# Side-chain preferences of a minibinder against a Xanthomonas spore coat protein U domain protein

The target is a spore coat protein U domain-containing protein from Xanthomonas, and the sequence used may represent a single domain. Its site comprises several β-strands and their neighboring loops.

Target sequence: MNREIPCGNVRTIVPTALLLLALMVSSSAQAEPVISTRITSHAHGAFAVLVVGNGLKTCVSLIYNKPVLGPDLKLNTPNDYQLYAMSTVNCQPGTGMAGLYGTLGFQGSNSGTLDISLSNSGFSYRAYH

Starting minibinder, 63 residues: GIIVKTIERERIIGGRAKVRFLFEMDDDGNYVLEVAVKSKEPFTKADMAEIDRVIAEILEEAQ

The predicted pose of the binder on its target:
């Protein structure tokens, strides 16, 4: 019993022409405005400020009555940053000073410095435009 | 410059946190925004959005 099977010329699936163009187009064109920060504290018992927001979590050790440099912050989303006054110099977990929480809001400038003040009465900041 | 416009506002944010806003503009149109905050609790995203709305209101009024 003769069986002629026309075995199809099934071509193996050709490798996918998957053009994985990693479109690294213009990542260097990200000219997001930032603002530098300075933190001055007159708060007794505060040894650091923890700055949290927008993918940042930075501990800023304080020097009483002396301005210190804080982190650069993005200006694109006001009030994306939470401020914690800390009773430890290295922002150990659980050392947030009760009743002394702050936040950052409006960016008053596309560049320059945000002046942050801490006292036992709270946080304040000045944005210049 | 000489300050020619001042806007001062106080709001209770999230029903619990007192926030003070001070806007000062000089005769050249340069301005300073000062925000003073104290809270017994961390600010939520809704609280931050509420603060942003007050700032936007101040800036619109200043025009």
């Amino acid at each position: 019993m003769n069986r002629e099977i026309p075995c199809g010329n099934v071509r193996t699936i050709v490798p996918t022409a998957l053009l994985l163009l990693a479109l690294m187009v213009s990542s260097s064109a990200q000219a997001e405005p930032v603002i530098s920060t300075r933190i001055t504290s007159h708060a007794h018992g505060a040894f650091a400020v923890l700055v949290v927001g927008n993918g940042l979590k930075t501990c800023v050790s304080l020097i009483y009555n002396k301005p210190v440099l804080g982190p650069d912050l993005k200006l694109n989303t006001p009030n994306d940053y939470q401020l914690y006054a800390m009773s430890t110099v290295n922002c150990q977990p659980g050392t947030g000073m009760a009743g002394l929480y702050g936040t950052l809001g409006f960016q008053g400038s596309n560049s320059g410095t945000l002046d942050i003040s801490l006292s036992n009465s709270g946080f304040s900041y000045r944005a210049y435009h | 410059g000489i300050i020619v416009k001042t806007i001062e506002r106080e709001r209770i944010i999230g029903g619990r946190a007192k926030v003070r806003f001070l806007f000062e503009m000089d005769d050249d149109g340069n301005y300073v925004l000062e925000v003073a905050v104290k809270s017994k609790e961390p600010f939520t995203k809704a609280d931050m959005a509420e603060i942003d709305r007050v700032i936007a209101e101040i800036l619109e009024e200043a025009q």

All structures and binding outcomes here are computational estimates, and none has been measured.

The binder's third strand initially pairs with the backbone of target Phe123, Tyr125, Ala127 and His129. The following loop meets target Gln82, Tyr84 and the region around Tyr101, while the helix lies against target Asn79 and Phe106. Each mutant is made from, and compared with, the best design so far, called the template. Edited residues always belong to the binder.

## The helix, the loop and the ends of the pairing strand

Mutant 1 is Ser39Ala/Ala56Leu/Leu59Phe. Loop residue Ser39 shares a backbone hydrogen bond with target Tyr101, and neither helix residue has a lasting target contact. The mutant scores above the starting design and becomes the template. Ala39 keeps the bond, Leu56 rests on target Phe106, and Phe59 reaches Gln107 and Gly108. The larger helix side chains probably bury more surface, although no edit is tested alone.

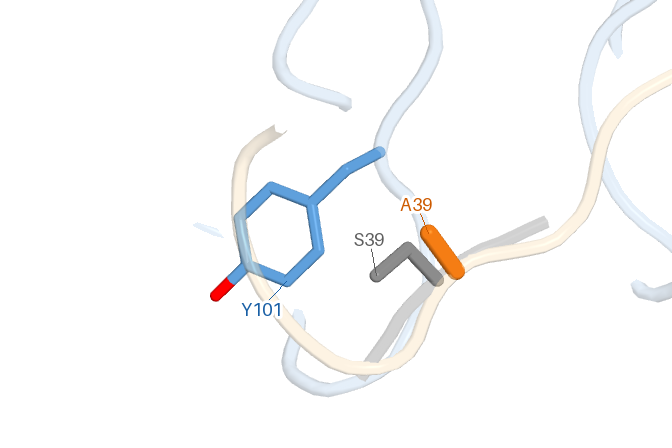
Ser39Ala beside target Tyr101, with the old side chain gray, the new one orange and the target blue. These views use one predicted model apiece and draw its polar contacts as dashes; only those that persist from model to model count as bonds in the text.

Mutant 2, Tyr31Val/Lys38Asn/Met48Ile, alters strand residues touching target His129 and Ser121, respectively, and a helix methionine touching Asn79, Asp80 and Thr103. Predicted binding is weaker. The strand contacts persist, and Asn38 adds a hydrogen bond to the Ser121 backbone, but Ile48 misses Asn79. The shorter reach of isoleucine may contribute.

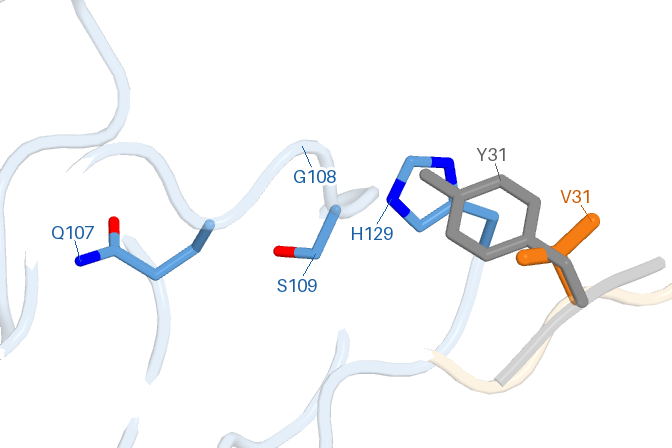
Tyr31Val near target Gln107, Gly108, Ser109 and His129.

In mutant 3, Lys40Met/Asp52Pro/Leu56Asp, the original lysine touches target Gly99, the aspartate meets Pro78 and hydrogen-bonds to Asn79, and the leucine covers Phe106. The result is a predicted loss. Met40 retains Gly99, Pro52 shifts to target Gly105 and Gln107, and Asp56 only grazes Gln107. Proline may distort the helix while aspartate removes hydrophobic packing, outweighing new contacts from binder Ala39 and Ile51.

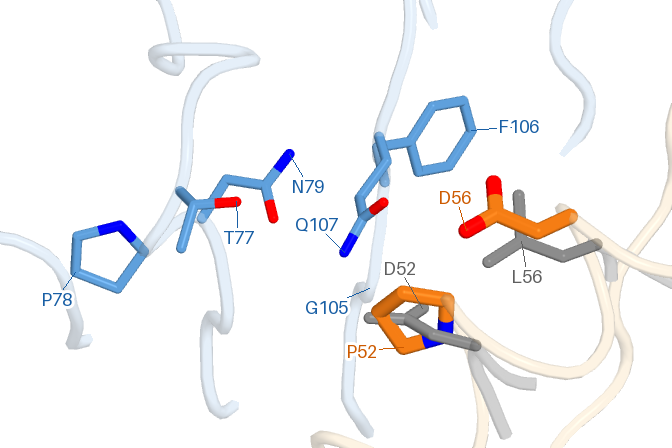
Asp52Pro/Leu56Asp with target Pro78, Asn79 and Gly105 through Gln107.

Mutant 4, Ala39Pro/Glu41Asp, changes two loop residues beside target Tyr101, the first bonded to its backbone and the second just brushing it. It scores far below the template, and no reliable complex is predicted. Proline lacks an amide hydrogen and restricts the backbone, so it may not fit this loop.

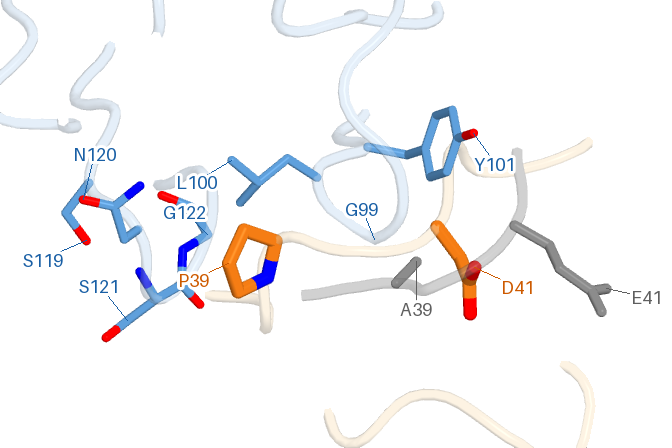
Ala39Pro/Glu41Asp overlaid on the template pose near target Gly99, Tyr101 and Ser121.

## The pairing strand and its flanking contacts

Mutant 5 carries Glu34Val/Phe43Ala. Glu34 forms a salt bridge with target Arg126, while Phe43 lies on Gln82, Gly102 and Thr103 and bonds to Gln82 through its backbone. The pair is computed to be strongly unfavorable, leaving the binder's placement uncertain. Losing the charge pair, the aromatic packing or both could be responsible.

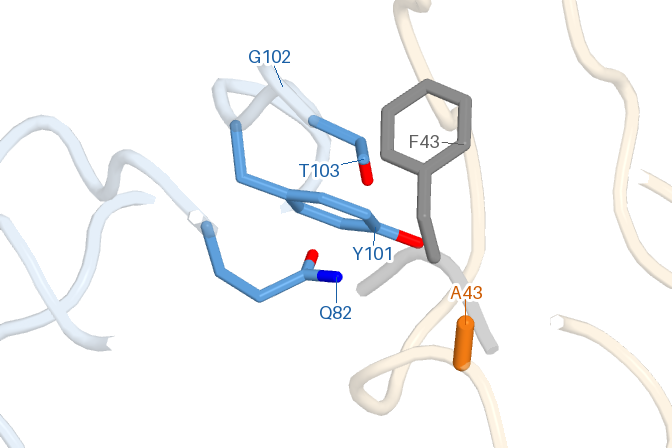
Phe43Ala beside target Gln82 and Tyr101 through Thr103.

Mutant 6, Val35Ile/Ala36Leu, edits the middle of the strand, where Val35 pairs with and leans on target Tyr125, and Ala36 skims Phe123 and Ser124. Predicted binding is much weaker. Added bulk may crowd the paired strands, but there is no dependable model to show this.

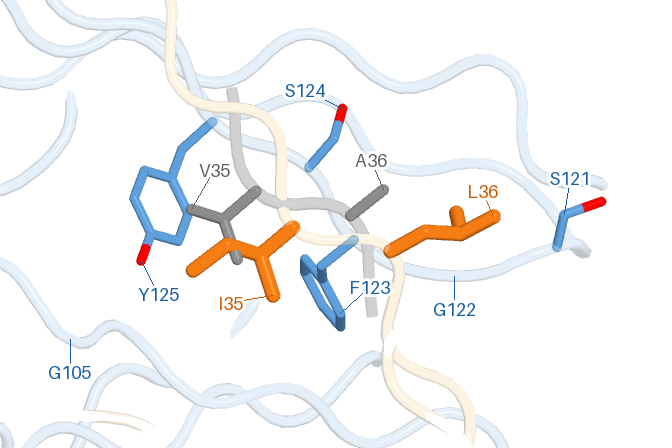
Val35Ile/Ala36Leu opposite target Phe123, Ser124 and Tyr125.

Mutant 7, Glu34Leu/Asp52Ala/Phe59Met, replaces the partners of target Arg126, of Pro78 and Asn79, and of Gln107 and Gly108, respectively. The predicted loss is large, and the bound arrangement is unresolved. Leucine and alanine cannot reproduce the polar interactions of the two carboxylates, which is a plausible cause.

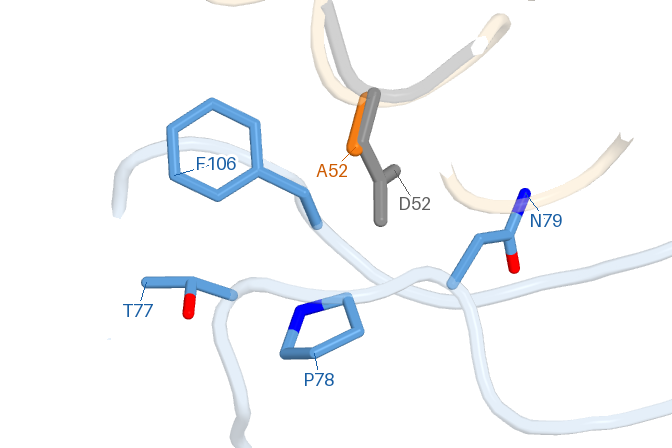
Asp52Ala overlaid on the template pose near target Pro78, Asn79 and Phe106.

Mutant 8 is Tyr31Leu/Val32Tyr, at the start of the strand. Tyr31 pairs with target His129 and Val32 touches Tyr128. The edits are predicted to diminish binding sharply, and no trustworthy complex emerges. Tyrosine may be too large for position 32, although its effect cannot be separated from that of Leu31.

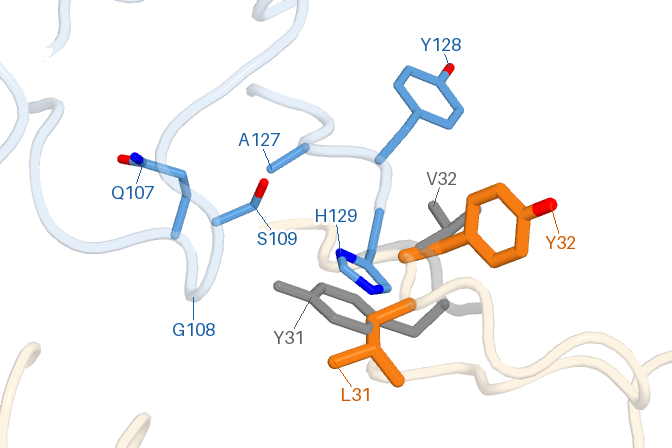
Tyr31Leu/Val32Tyr overlaid on the template pose beside target Ala127, Tyr128 and His129.

Mutant 9, Phe23Leu/Tyr31Gln, changes a second-strand residue with no persistent target contact and the tyrosine beside target His129. It gives a predicted gain, and both edits enter the template. Gln31 preserves the backbone bond and packing with His129, while Leu23 stays out of the interface. The contacts do not explain the gain.

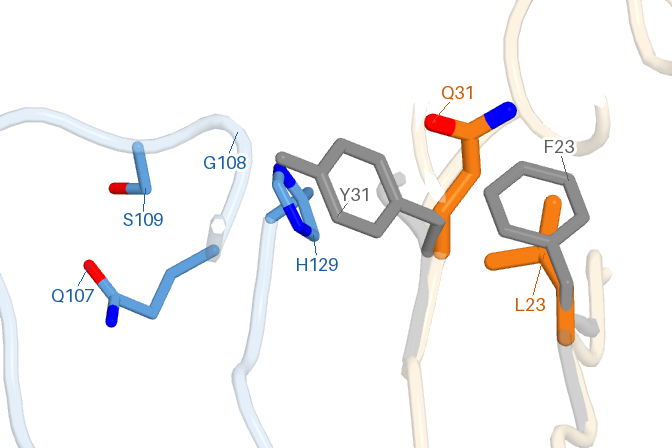
Phe23Leu/Tyr31Gln with target Gln107 through Ser109 and His129.

Mutant 10 combines Glu24Ile/Val35Leu. Glu24, on the second strand, lightly touches target Arg126, and Val35 sits against Tyr125. This mutant scores far below the new template and cannot be placed with confidence. Leucine favors strands less than valine does, and removing an acid near Arg126 may add to the cost.

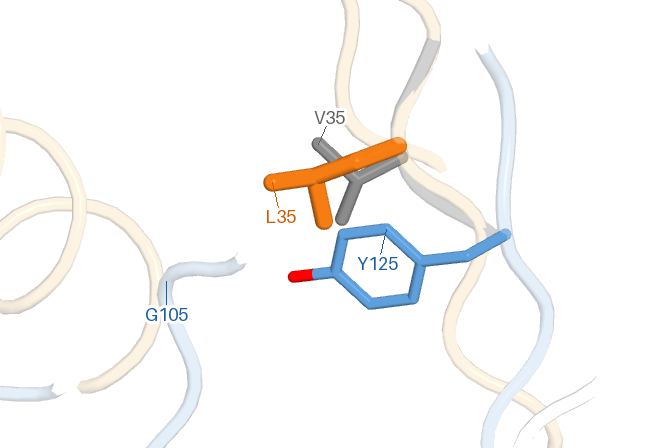
Val35Leu near target Gly105 and Tyr125.

Mutant 11, Val35Ile/Val37Glu, replaces the valines paired with target Tyr125 and Phe123. It is computed to be highly unfavorable. Both backbone pairings nevertheless survive, and Glu37 contacts target Gly102 and hydrogen-bonds to Tyr125 and the Thr103 backbone. Binder Met48 and Asp52 lose their packing against Asn79. Partly burying a charge may cost more than the new bonds return, though Ile35 could also contribute.

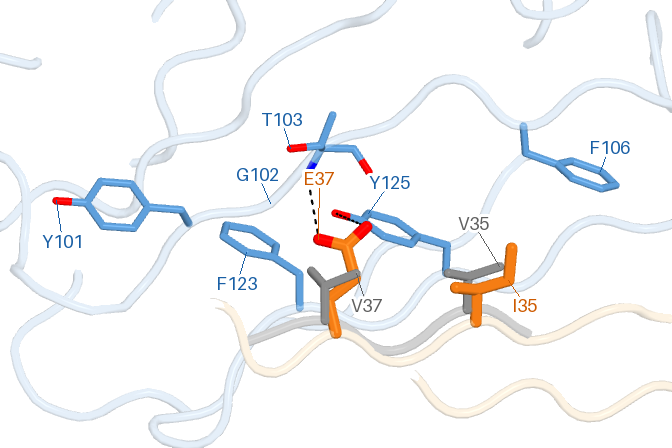
Val35Ile/Val37Glu among target Gly102, Thr103, Phe123 and Tyr125.

## The helix face with the neighboring strand and loop

Mutant 12 is Glu34Trp/Asp52Ile. In the template, Glu34 bridges to target Arg126 and Asp52 lies against Pro78 and Asn79. Predicted binding falls steeply, with no well-defined complex. As in mutant 7, hydrophobic residues replace both acids, suggesting that at least one of these sites needs its polar partner.

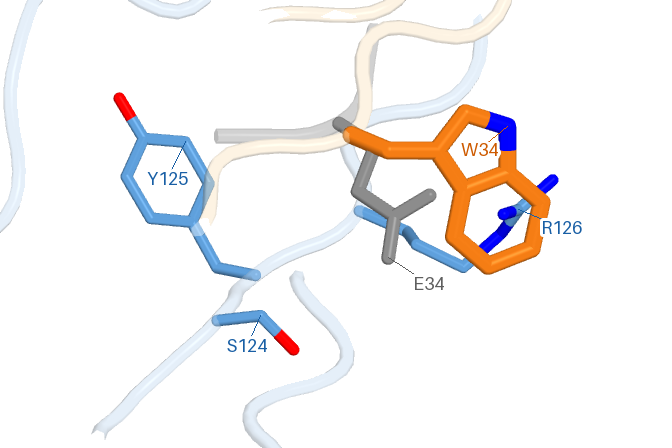
Glu34Trp overlaid on the template pose opposite target Ser124, Tyr125 and Arg126.

Mutant 13, Val32Trp/Asp52Ala, edits the same aspartate and a valine that now touches both target Arg126 and Tyr128. A large predicted loss follows, and the binding geometry is uncertain. Retaining Glu34 is therefore insufficient, and either the bulky indole or the missing aspartate may be at fault.

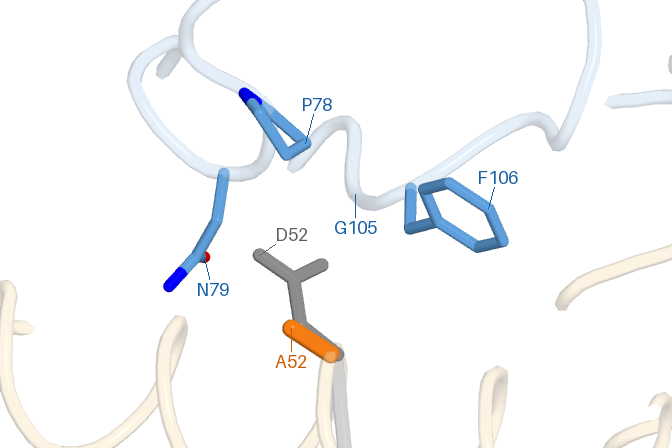
Asp52Ala overlaid on the template pose near target Pro78, Asn79, Gly105 and Phe106.

Mutant 14 carries Lys40Leu/Thr44Leu/Asp52Leu. Lys40 touches target Gly99, loop residue Thr44 has no stable target partner, and Asp52 meets Pro78 and Asn79. It scores far below the template and yields no credible placement. The result fits a preference for aspartate at position 52, but the loop leucines confound that reading.

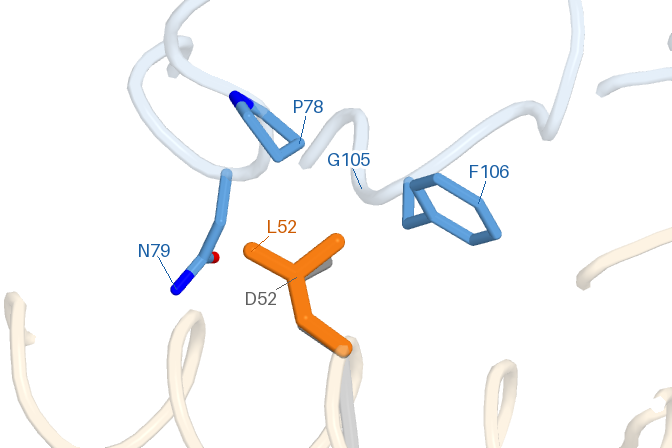
Asp52Leu overlaid on the template pose near target Pro78, Asn79 and Phe106.

Mutant 15, Leu33Met/Ile55Ala, changes a strand residue paired with target Ala127 and a helix residue covering Gly105 and Phe106. Predicted binding is far weaker. Met33 keeps the backbone bond, but Ala55 makes only marginal contact with target Gln107, and binder Asp52 trades Pro78 for Gln107. Alanine probably leaves a gap that lets the helix shift, although methionine may share responsibility.

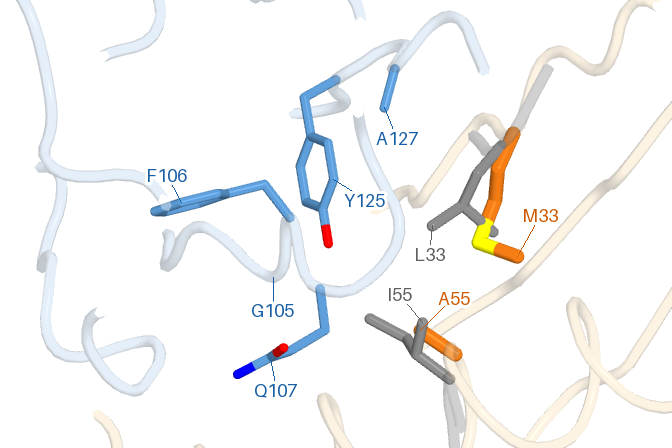
Leu33Met/Ile55Ala with target Gly105, Phe106, Gln107 and Ala127.

## The pairing strand and the loop that follows it

Mutant 16 is Val32Ile/Glu34Arg. Both original residues touch target Arg126, and Val32 also reaches Tyr128. The edits are predicted to diminish binding greatly, leaving no reliable structure. Repulsion is a likely contributor, since a positive charge now replaces the salt-bridge partner of Arg126.

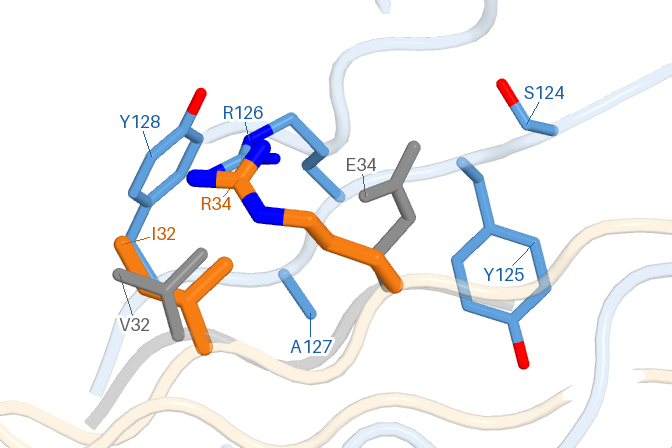
Val32Ile/Glu34Arg overlaid on the template pose along target Ser124 through Tyr128.

Mutant 17, Phe43Gln/Ala49Leu, replaces the ring over target Gly102 and Thr103, along with a helix alanine outside the interface. It scores below the template. Gln43 only skirts this surface and loses the backbone bond to target Gln82, while Leu49 adds no contact. Binder Val32, Met48 and Asp52 also lose some packing. The flat ring may anchor the loop in a way that flexible, polar glutamine cannot.

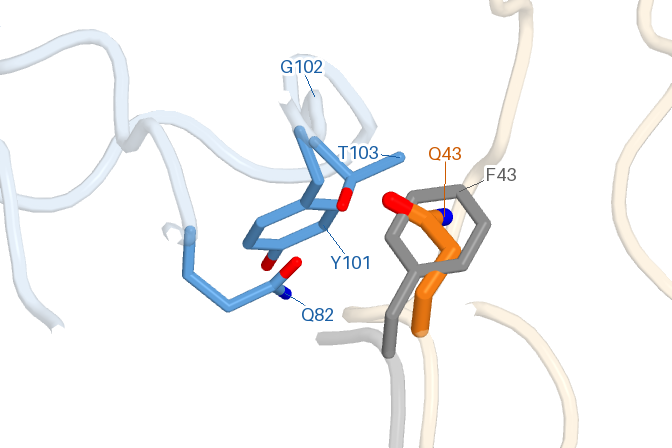
Phe43Gln beside target Gln82, Tyr101, Gly102 and Thr103.

Mutant 18 combines Leu33Phe/Ala39Pro. Leu33 pairs with target Ala127, and Ala39 in this template only brushes Gly99, Leu100 and Tyr101. The combination is computed to be very unfavorable, with the binder's position undetermined. The echo of mutant 4 points toward proline, but crowding by Phe33 remains possible.

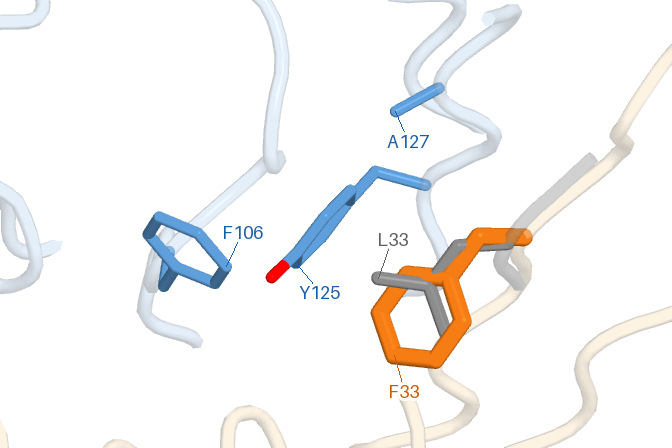
Leu33Phe overlaid on the template pose near target Phe106, Tyr125 and Ala127.

Mutant 19 is Val37Phe/Lys40Ser. Val37 shares a backbone bond with target Phe123, and Lys40 rests against Gly99. The edits are predicted to boost binding, and both are kept. Phe37 retains the bond and packs against target Gly102, Thr103, Phe123 and Tyr125. Ser40 makes only glancing contacts, binder Met48 and Asp52 leave Asn79, and Asp52 also leaves Pro78. The ring meets much the same surface as Glu37 in mutant 11, suggesting that this site prefers an uncharged aromatic group, although Ser40 may also contribute.

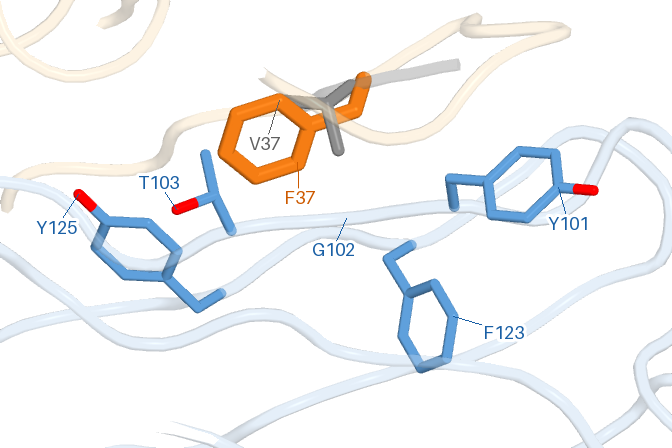
Val37Phe among target Gly102, Thr103, Phe123 and Tyr125.

## The whole interface

Mutant 19 is the best design overall and scores far above the start, with a confidently predicted interface. It carries Phe23Leu/Tyr31Gln/Val37Phe/Ser39Ala/Lys40Ser/Ala56Leu/Leu59Phe.

Final sequence: GIIVKTIERERIIGGRAKVRFLLEMDDDGNQVLEVAFKASEPFTKADMAEIDRVILEIFEEAQ

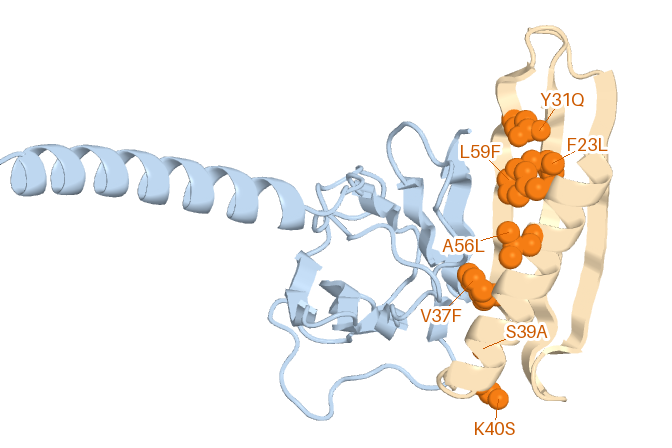
The final complex, with the target pale blue, the binder pale orange and side chains that differ from the start as orange spheres.

Because every mutant combines edits, preferences at single positions remain inferences. The predictions favor a binder strand whose residues 31, 33, 35 and 37 pair with target His129, Ala127, Tyr125 and Phe123. Along it, they favor compact valines at 32 and 35, glutamate at 34 opposite target Arg126, and an aromatic ring at 37, while position 31 accepts glutamine. In the loop, Pro42 lies against target Tyr84 and Tyr101, and phenylalanine is favored at 43, over Gly102 and Thr103.

On the helix, the predictions favor substantial hydrophobic side chains: Met48 against target Asp80 and Thr103, Ile55 on Gly105, Leu56 on Phe106, and Phe59, which ends up on His129. Aspartate is favored at 52, where it finally bonds to the target Phe106 backbone, and binder Lys45 forms a salt bridge with Asp80. The combinations to avoid, according to these predictions, include proline at 39, loss of the acid at 34 or 52, larger residues at 32 or 35, glutamate at 37, and small or polar replacements at 43, 55 or 56.